# Mutating a minibinder against a GIY-YIG nuclease family protein

The target was a GIY-YIG nuclease family protein from Aliarcobacter butzleri.

Target sequence: MAPNIKKIEEKNLTLYFNNFNNNRRLLNKENISTIENNLKGVYELSSNEKIFYPFAENKVIYIGSSNNLKKRLKTYTSKTAHTNDIKNFIKDNEKIYFRIIKTFDYQEYEKKLIDTFINLYGDLPRLNTQRILKEFIIAK

Starting binder: MSEYERRARQLLERFRYYSRRRDEEGMERYANALIEAAREFGIEELRPFYDGDYPLDYIADSVERVLRAM

Computed backbone of the complex, before any changes:
């Protein structure tokens, strides 16, 4: 599986991430406020600390999508909710950054980003795997 | 904490995450990453794993034992 992925030109595998032409911005209310209302797209969260994935290290911690990027990203700045693993991670880390891609096909684009990340790094982004709690609980 | 120790602790934690989920593919990926880290940093106690085919949990347990000695 991994050897076959290496045969697929690495440049082509990073193409979807290259559409993040904007620089990463600190995840805070001020920066989020500049996002258009009801904007559909994908987003990437990254930390200031590297994470050791199986094939390589990376600072990316989460990849997601939404029909309203501003509203979704605002949920990560709330200090009143701790039922979300991403919010707990942000609370424990001093600096989290984000970037976005505007796209109407945000669910398909999200899948392509995640598939590409797995091929390059050997696992889902660290916080994406923690969102599969329902399946884990049911299997027991 | 050494660079090896920091890296191995993260990899081991995620190995255990997949072990609890009975995800052998995830376990194997992180076991291979643990072996690669040991090779990169020259961890002699783990040298038998560099070229062997060992049970995944045995590899992880051996790494944990090395880390506890640090």
């Amino acid at each position: 599986m991994a050897p076959n992925i290496k045969k697929i030109e690495e440049k082509n595998l990073t193409l979807y991430f290259n559409n993040f032409n904007n620089n990463r911005r600190l995840l805070n209310k001020e920066n989020i406020s500049t996002i258009e209302n009801n904007l559909k797209g994908v987003y990437e969260l990254s930390s200031n600390e590297k994470i050791f994935y199986p094939f390589a290290e990376n600072k990316v911690i989460y990849i997601g999508s939404s029909n309203n990027l501003k509203k979704r990203l605002k949920t990560y700045t709330s200090k009143t909710a701790h039922t979300n693993d991403i919010k707990n991670f942000i609370k424990d880390n001093e600096k989290i950054y984000f970037r976005i891609i505007k796209t109407f096909d945000y669910q398909e684009y999200e899948k392509k980003l995640i598939d590409t990340f797995i091929n390059l790094y050997g696992d889902l982004p660290r916080l994406n795997t923690q969102r599969i709690l329902k399946e884990f609980i049911i299997a027991k | 904490m050494s660079e090896y120790e920091r890296r191995a602790r993260q990899l081991l934690e995620r190995f255990r995450y997949y072990s609890r989920r009975r995800d052998e593919e995830g376990m194997e990926r992180y076991a291979n990453a643990l072996i690669e880290a040991a090779r990169e940093f020259g961890i002699e106690e783990l040298r038998p794993f560099y070229d062997g085919d060992y049970p995944l949990d045995y590899i992880a347990d051996s790494v944990e034992r090395v880390l506890r000695a640090m």

Every structure here was predicted, and every outcome was computed from those models rather than measured.

## Tyr30Lys

We began with binder Tyr30, in helix 2, changed to lysine. The tyrosine rested against target Pro54 and Asp123 and hydrogen-bonded to Asp123 and Arg126.

The mutant scored far below the starting design, which remained the incumbent, our best design so far. It could not be placed reliably on the target, probably because a flexible lysine could not reproduce the ring's packing and hydrogen bonds.

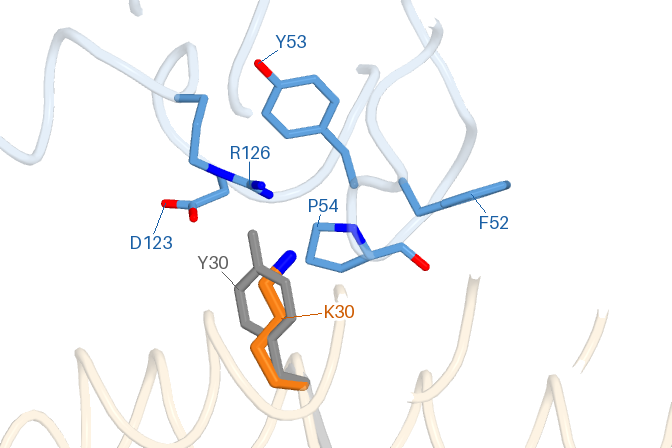
Tyr30Lys overlaid on the incumbent's pose, with the old side chain gray, the new one orange, and target residues, including Pro54, Asp123 and Arg126, blue. In every panel, a dashed line is a polar contact in that particular model; the description keeps to bonds found in a majority of the models.

## Tyr18Thr

In helix 1, binder Tyr18 lay against target Asp123 and hydrogen-bonded to it. Here it became threonine.

That scored below the incumbent. Thr18 made no lasting contact with the target; it still had a hydroxyl, but was presumably too short to reach the aspartate.

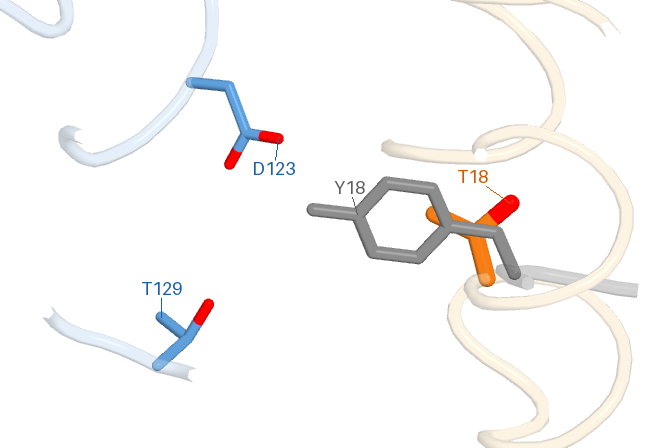
Tyr18Thr, shown with target Asp123 and Thr129.

## Tyr17Arg

Next door, arginine replaced binder Tyr17, which only grazed target Thr129.

The mutant scored below the incumbent. Arg17 found no stable partner, and binder Tyr30 lost its hydrogen bond to target Arg126, so the cost may have come from a disturbance elsewhere in the interface.

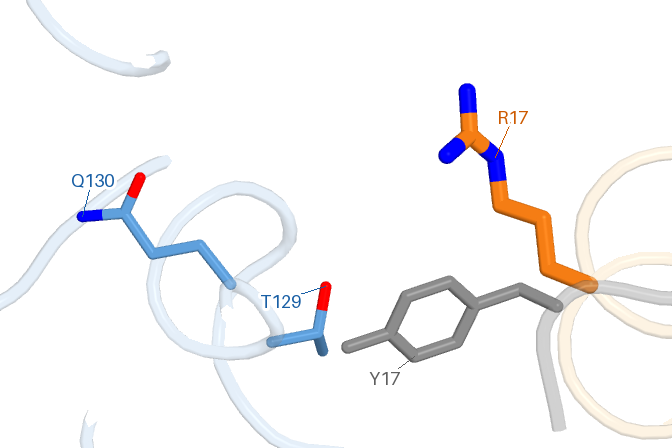
Tyr17Arg, with target Thr129 and Gln130.

## Glu3Gln + Arg7Phe + Arg20Thr

Three mutations came together in the binder's first helix. Glu3 had brushed target Phe52, Arg7 had leaned on that same ring, and Arg20 had no regular partner on the target.

Together they scored far below the incumbent. The model gave no trustworthy binding position, so the contacts could not tell us which mutation was responsible.

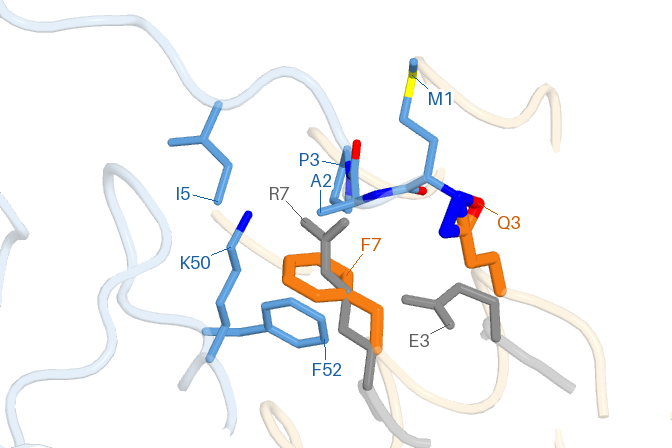
Arg7Phe and Glu3Gln, with target residues including Lys50 and Phe52.

## Glu3Trp + Arg14Glu + Tyr18Arg

This mutant also altered helix 1. Binder Glu3 had skimmed target Phe52, and binder Tyr18 had bonded to target Asp123. Binder Arg14 had lain along target Arg126, hydrogen-bonding to its backbone despite their like charges.

It scored far below the incumbent, and its placement was uncertain. Glutamate near a target arginine might look attractive, but any benefit may have been outweighed by losing the original hydrogen bonds.

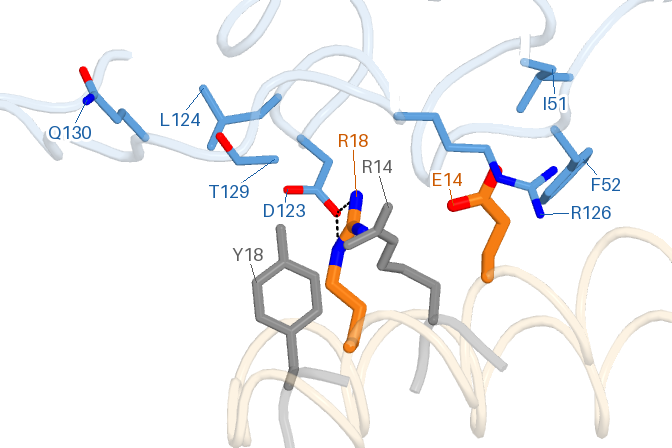
Arg14Glu and Tyr18Arg, with target residues including Asp123 and Arg126.

## Tyr17Gln

Binder Tyr17, with its light touch on target Thr129, now became glutamine.

The mutant scored about level with the incumbent and was not kept. Gln17 just reached target Leu133. The ring therefore seemed dispensable here, although the arginine result showed that the choice of replacement mattered.

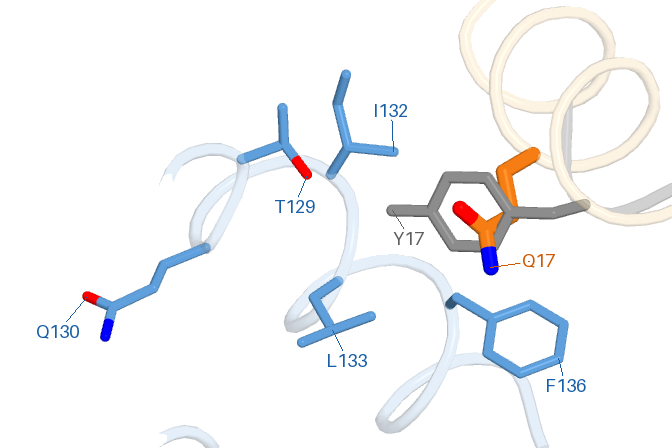
Tyr17Gln, with target residues including Thr129 and Leu133.

## Glu3Asn + Leu11Pro + Tyr30Phe

These mutations spanned two binder helices. Glu3 had touched target Phe52 lightly and Leu11 more fully, while Tyr30 had engaged target Pro54, Asp123 and Arg126.

The combination scored far below the incumbent, with no dependable pose. Proline may have disrupted helix 1, and phenylalanine lacked the hydroxyl for hydrogen bonding. Either could have contributed.

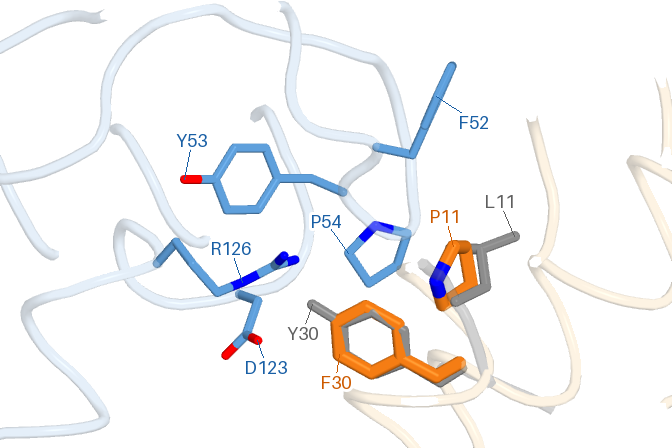
Tyr30Phe and Leu11Pro overlaid on the incumbent's pose, with target Phe52, Pro54, Asp123 and Arg126.

## Arg7Phe + Gln10Tyr + Arg14Asn

Here one face of binder helix 1 changed. Arg7 and Gln10 had both sat against target Phe52, with Gln10 hydrogen-bonding to its backbone. Binder Arg14 had bonded to the backbone of target Arg126.

This mutant scored far below the incumbent and lacked a convincing binding position. Replacing both backbone-binding side chains was a plausible cause, though neither was tested alone.

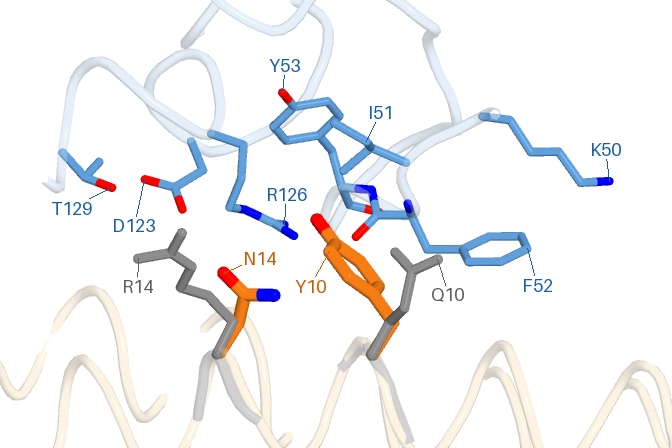
Gln10Tyr and Arg14Asn overlaid on the incumbent's pose, with target residues including Phe52 and Arg126.

## Tyr18Leu + Arg21Trp + Arg29Glu

Before these mutations, binder Tyr18 had bonded to target Asp123, and binder Arg21 had grazed target Phe136. In helix 2, binder Arg29 had rested on target Pro54 and hydrogen-bonded to the Gly122 backbone.

The trio scored far below the incumbent, and no reliable pose emerged. Neither leucine nor a charged glutamate could donate a side-chain hydrogen bond, which may explain part of the drop.

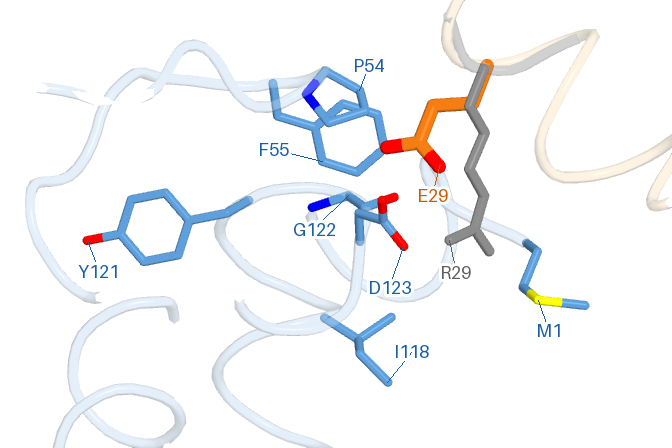
Arg29Glu overlaid on the incumbent's pose, with target residues including Pro54, Gly122 and Asp123.

## Arg7Asn + Tyr17Phe + Tyr18Gly

Back in binder helix 1, Arg7 had contacted target Phe52, Tyr17 had brushed target Thr129, and Tyr18 had bonded to target Asp123.

With all three replaced, the design scored far below the incumbent and could not be positioned with confidence. Glycine removed the side chain that reached the aspartate and may also have loosened the helix, but its share of the loss was unresolved.

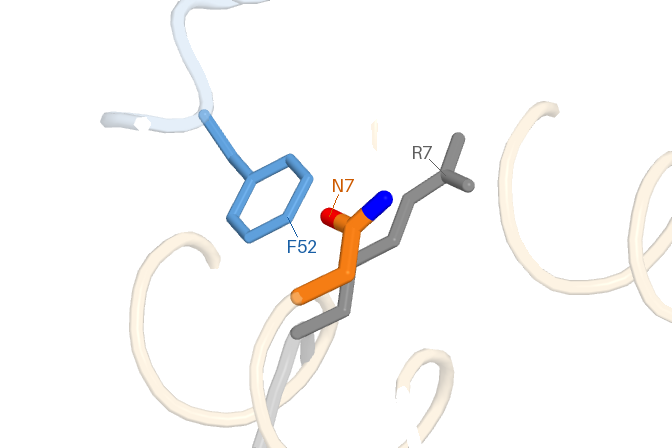
Arg7Asn, with target Phe52.

## Arg20Glu + Arg21Glu + Tyr30Val

Two charge reversals in the binder accompanied a valine at position 30. Arg20 had made no lasting target contact, Arg21 had just reached target Phe136, and Tyr30 had met target Pro54, Asp123 and Arg126.

The mutant scored far below the incumbent, leaving its pose in doubt. Losing the tyrosine was a likely cause, although the added negative charge could also have mattered.

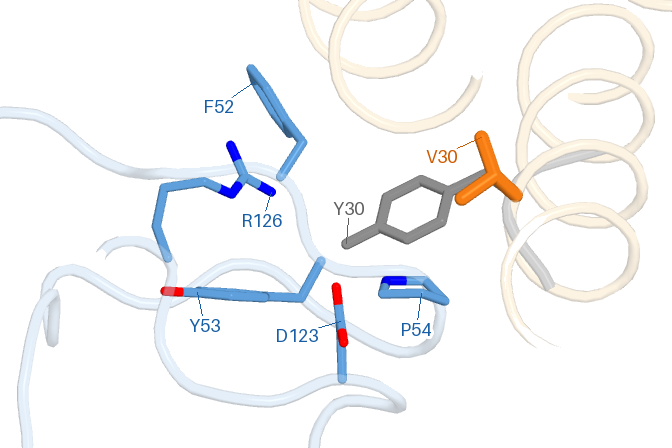
Tyr30Val overlaid on the incumbent's pose, with target Pro54, Asp123 and Arg126.

## Glu28Arg + Arg47Gly + Phe49Leu

These mutations replaced binder Glu28 in helix 2 and Arg47 and Phe49 in helix 3. None had been in sustained contact with the target.

The mutant scored above the incumbent and took its place, carrying all three mutations forward. The new residues made no sustained target contact either, so their contacts did not explain the gain. An indirect effect on the binder's fold or charge was possible.

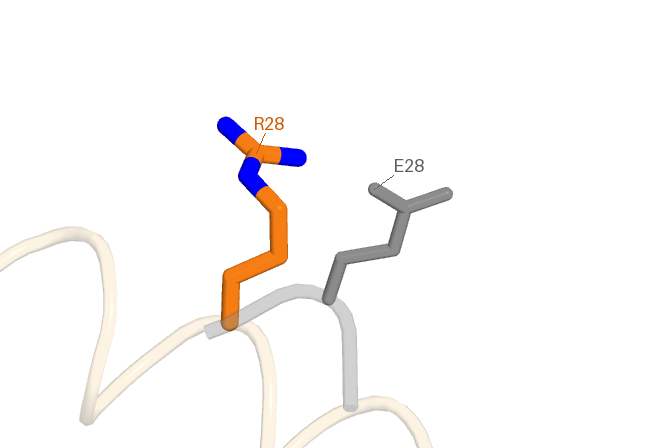
Glu28Arg, with no target residue close enough to be drawn.

## Gln10Trp + Tyr18His + Arg29Asn

In the new incumbent, binder Gln10 lay against target Phe52 and bonded to the backbones of Lys50 and Phe52. Binder Tyr18 engaged target Asp123, and binder Arg29 engaged target Pro54 and Gly122.

Replacing all three gave a mutant that scored far below the incumbent. Yet Trp10 contacted target Ile51, Phe52 and Arg126 and kept the Phe52 backbone bond. His18 bonded to target Asp123, and Asn29 met target Pro54 and Phe55 while keeping the Gly122 bond. However, the pose shifted, and binder Tyr30 lost its hydrogen bond to target Arg126. The new local contacts may have come at the expense of the overall fit.

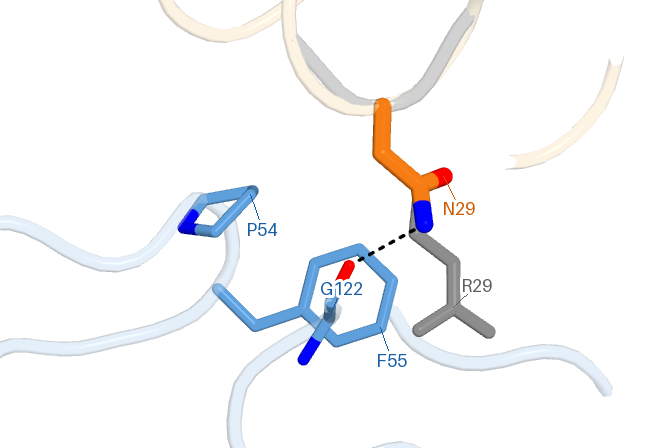
Arg29Asn, with the incumbent overlaid on the mutant's pose beside target Pro54, Phe55 and Gly122.

## Arg7Val

Binder Arg7, which leaned on target Phe52 from helix 1, became valine.

This scored above the incumbent and was carried forward. Val7 still sat against Phe52, but the binder shifted. Its Tyr18 gained contact with target Ile132 and Leu133, and its loop residue Asp23 gained a hydrogen bond to the Leu133 backbone. A compact nonpolar side chain probably suited the aromatic ring while letting the binder settle against this additional patch.

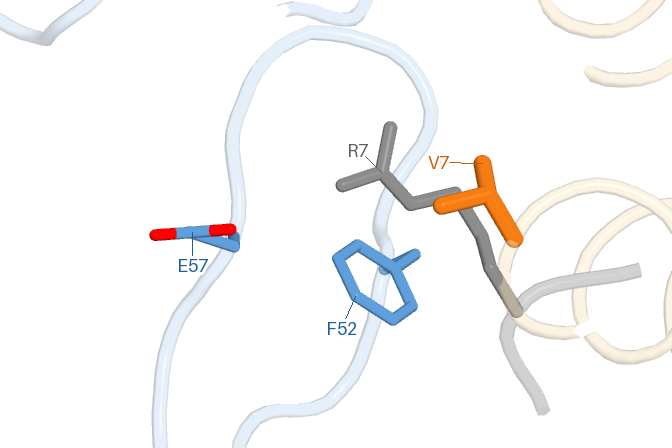
Arg7Val, with target Phe52 and Glu57.

## Gln10Val + Glu25Lys + Phe41Ile

In the incumbent, binder Gln10 contacted target Phe52 and bonded to its backbone. In binder helix 2, Glu25 now rested against target Leu133 and Ile137, while Phe41 had no regular target partner.

The triple mutant scored far below the incumbent and had no credible pose. Valine could not supply glutamine's hydrogen bond, and lysine may have been unwelcome near target Lys134, but the effects were not separated.

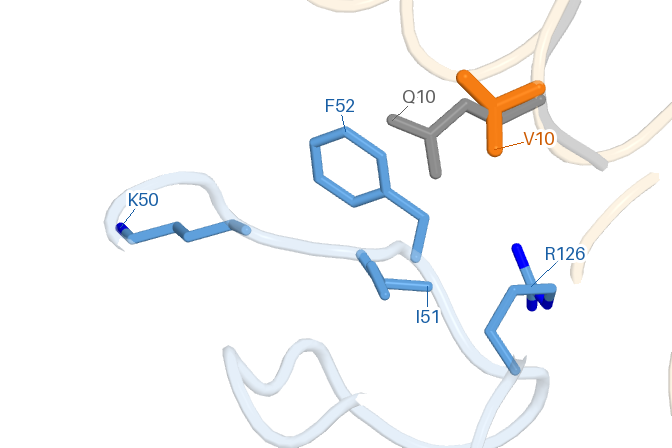
Gln10Val overlaid on the incumbent's pose, with target Lys50, Ile51, Phe52 and Arg126.

## Arg21Tyr + Tyr30Arg + Phe41Lys

Of the binder residues replaced here, Arg21 skimmed target Ile132 and Lys134, Tyr30 held target Pro54, Asp123 and Arg126, and Phe41 made no lasting target contact.

The result scored far below the incumbent, with an unreliable placement. Arginine at position 30 may have been repelled by target Arg126, and lysine in place of a hydrophobic residue could have destabilized the binder.

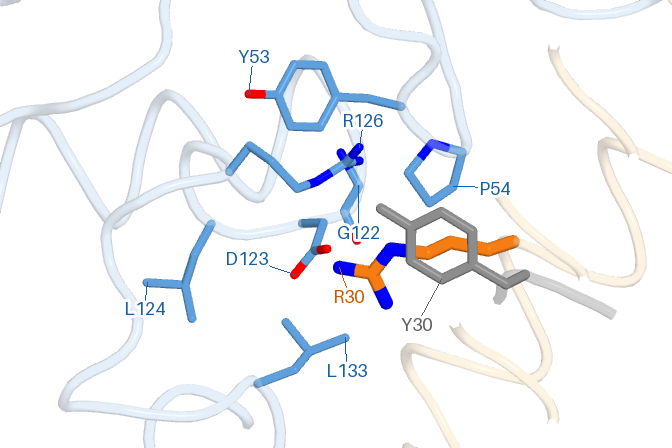
Tyr30Arg overlaid on the incumbent's pose, with target residues including Pro54, Asp123 and Arg126.

## Glu3Val + Arg29Met + Phe41Asn

Binder Arg29 now lay against target Pro54, Phe55 and Leu133 and bonded to the Gly122 backbone. It was replaced along with binder Glu3, which grazed target Phe52, and binder Phe41, which had no stable target contact.

This mutant scored far below the incumbent. Val3 and Asn41 found no steady partners, and Met29 only brushed target Pro54, Gly122, Asp123 and Arg131. The binder moved and lost the contacts that its Tyr18 and Asp23 had gained with Arg7Val. Arginine's backbone bond may have helped hold that pose, though the other mutations could have contributed.

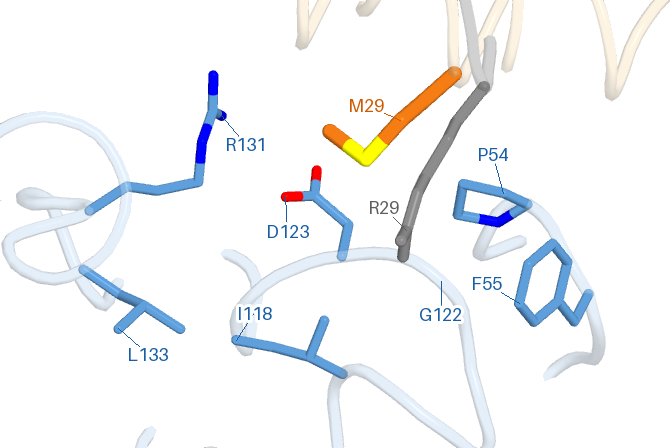
Arg29Met, with target residues including Pro54, Phe55, Gly122 and Leu133.

## Tyr30Leu

Leucine replaced binder Tyr30, which still rested on target Pro54 and Asp123 and hydrogen-bonded to Asp123 and Arg126.

The mutant scored far below the incumbent, and the model could not place it securely. Hydrophobic bulk alone apparently could not substitute for a ring carrying a hydroxyl.

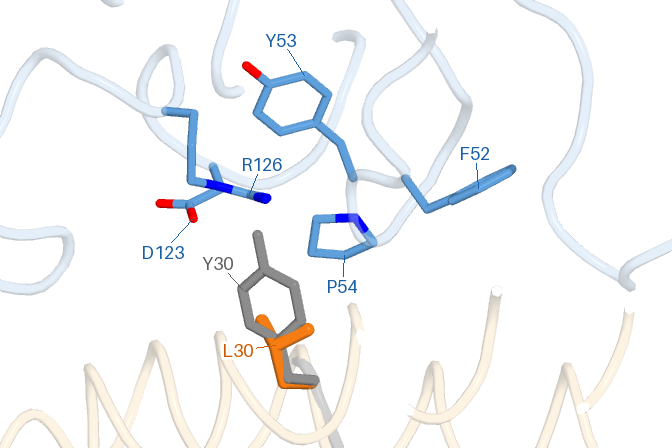
Tyr30Leu overlaid on the incumbent's pose, with target Pro54, Asp123 and Arg126.

## Arg7Val + Glu28Arg + Arg47Gly + Phe49Leu

The best design overall carried these four mutations. It scored far above the starting binder, and its interface was predicted with confidence.

Final binder: MSEYERVARQLLERFRYYSRRRDEEGMRRYANALIEAAREFGIEELGPLYDGDYPLDYIADSVERVLRAM

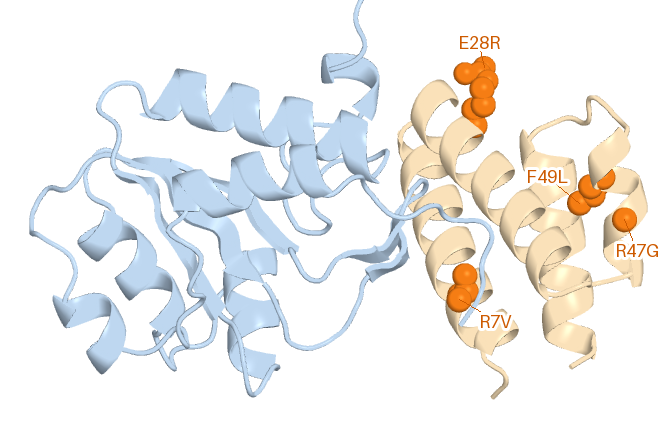
The final complex, with the target pale blue, the binder pale orange, and side chains that differ from the start as orange spheres.

So what did this target want? The predictions favored tyrosines at binder positions 18 and 30, both hydrogen-bonding to target Asp123, with Tyr30 also reaching target Pro54 and Arg126. Around target Phe52, they favored a compact valine at binder position 7, alongside the retained nonpolar Leu11 and backbone-binding Gln10.

The favored design also kept binder Arg14, in a salt bridge with target Asp123, and binder Arg29, bonded to the target's Gly122 backbone. Like Gln10 and Leu11, these were only mutated in combinations, so their individual importance was less certain. Binder Ala33 sat against target Pro54, while binder Asp23 and Glu25 extended the interface around target Leu133.

The predictions argued against replacing either interface tyrosine, placing arginine at binder position 17, or making combined changes that removed hydrogen bonds to the target's backbone.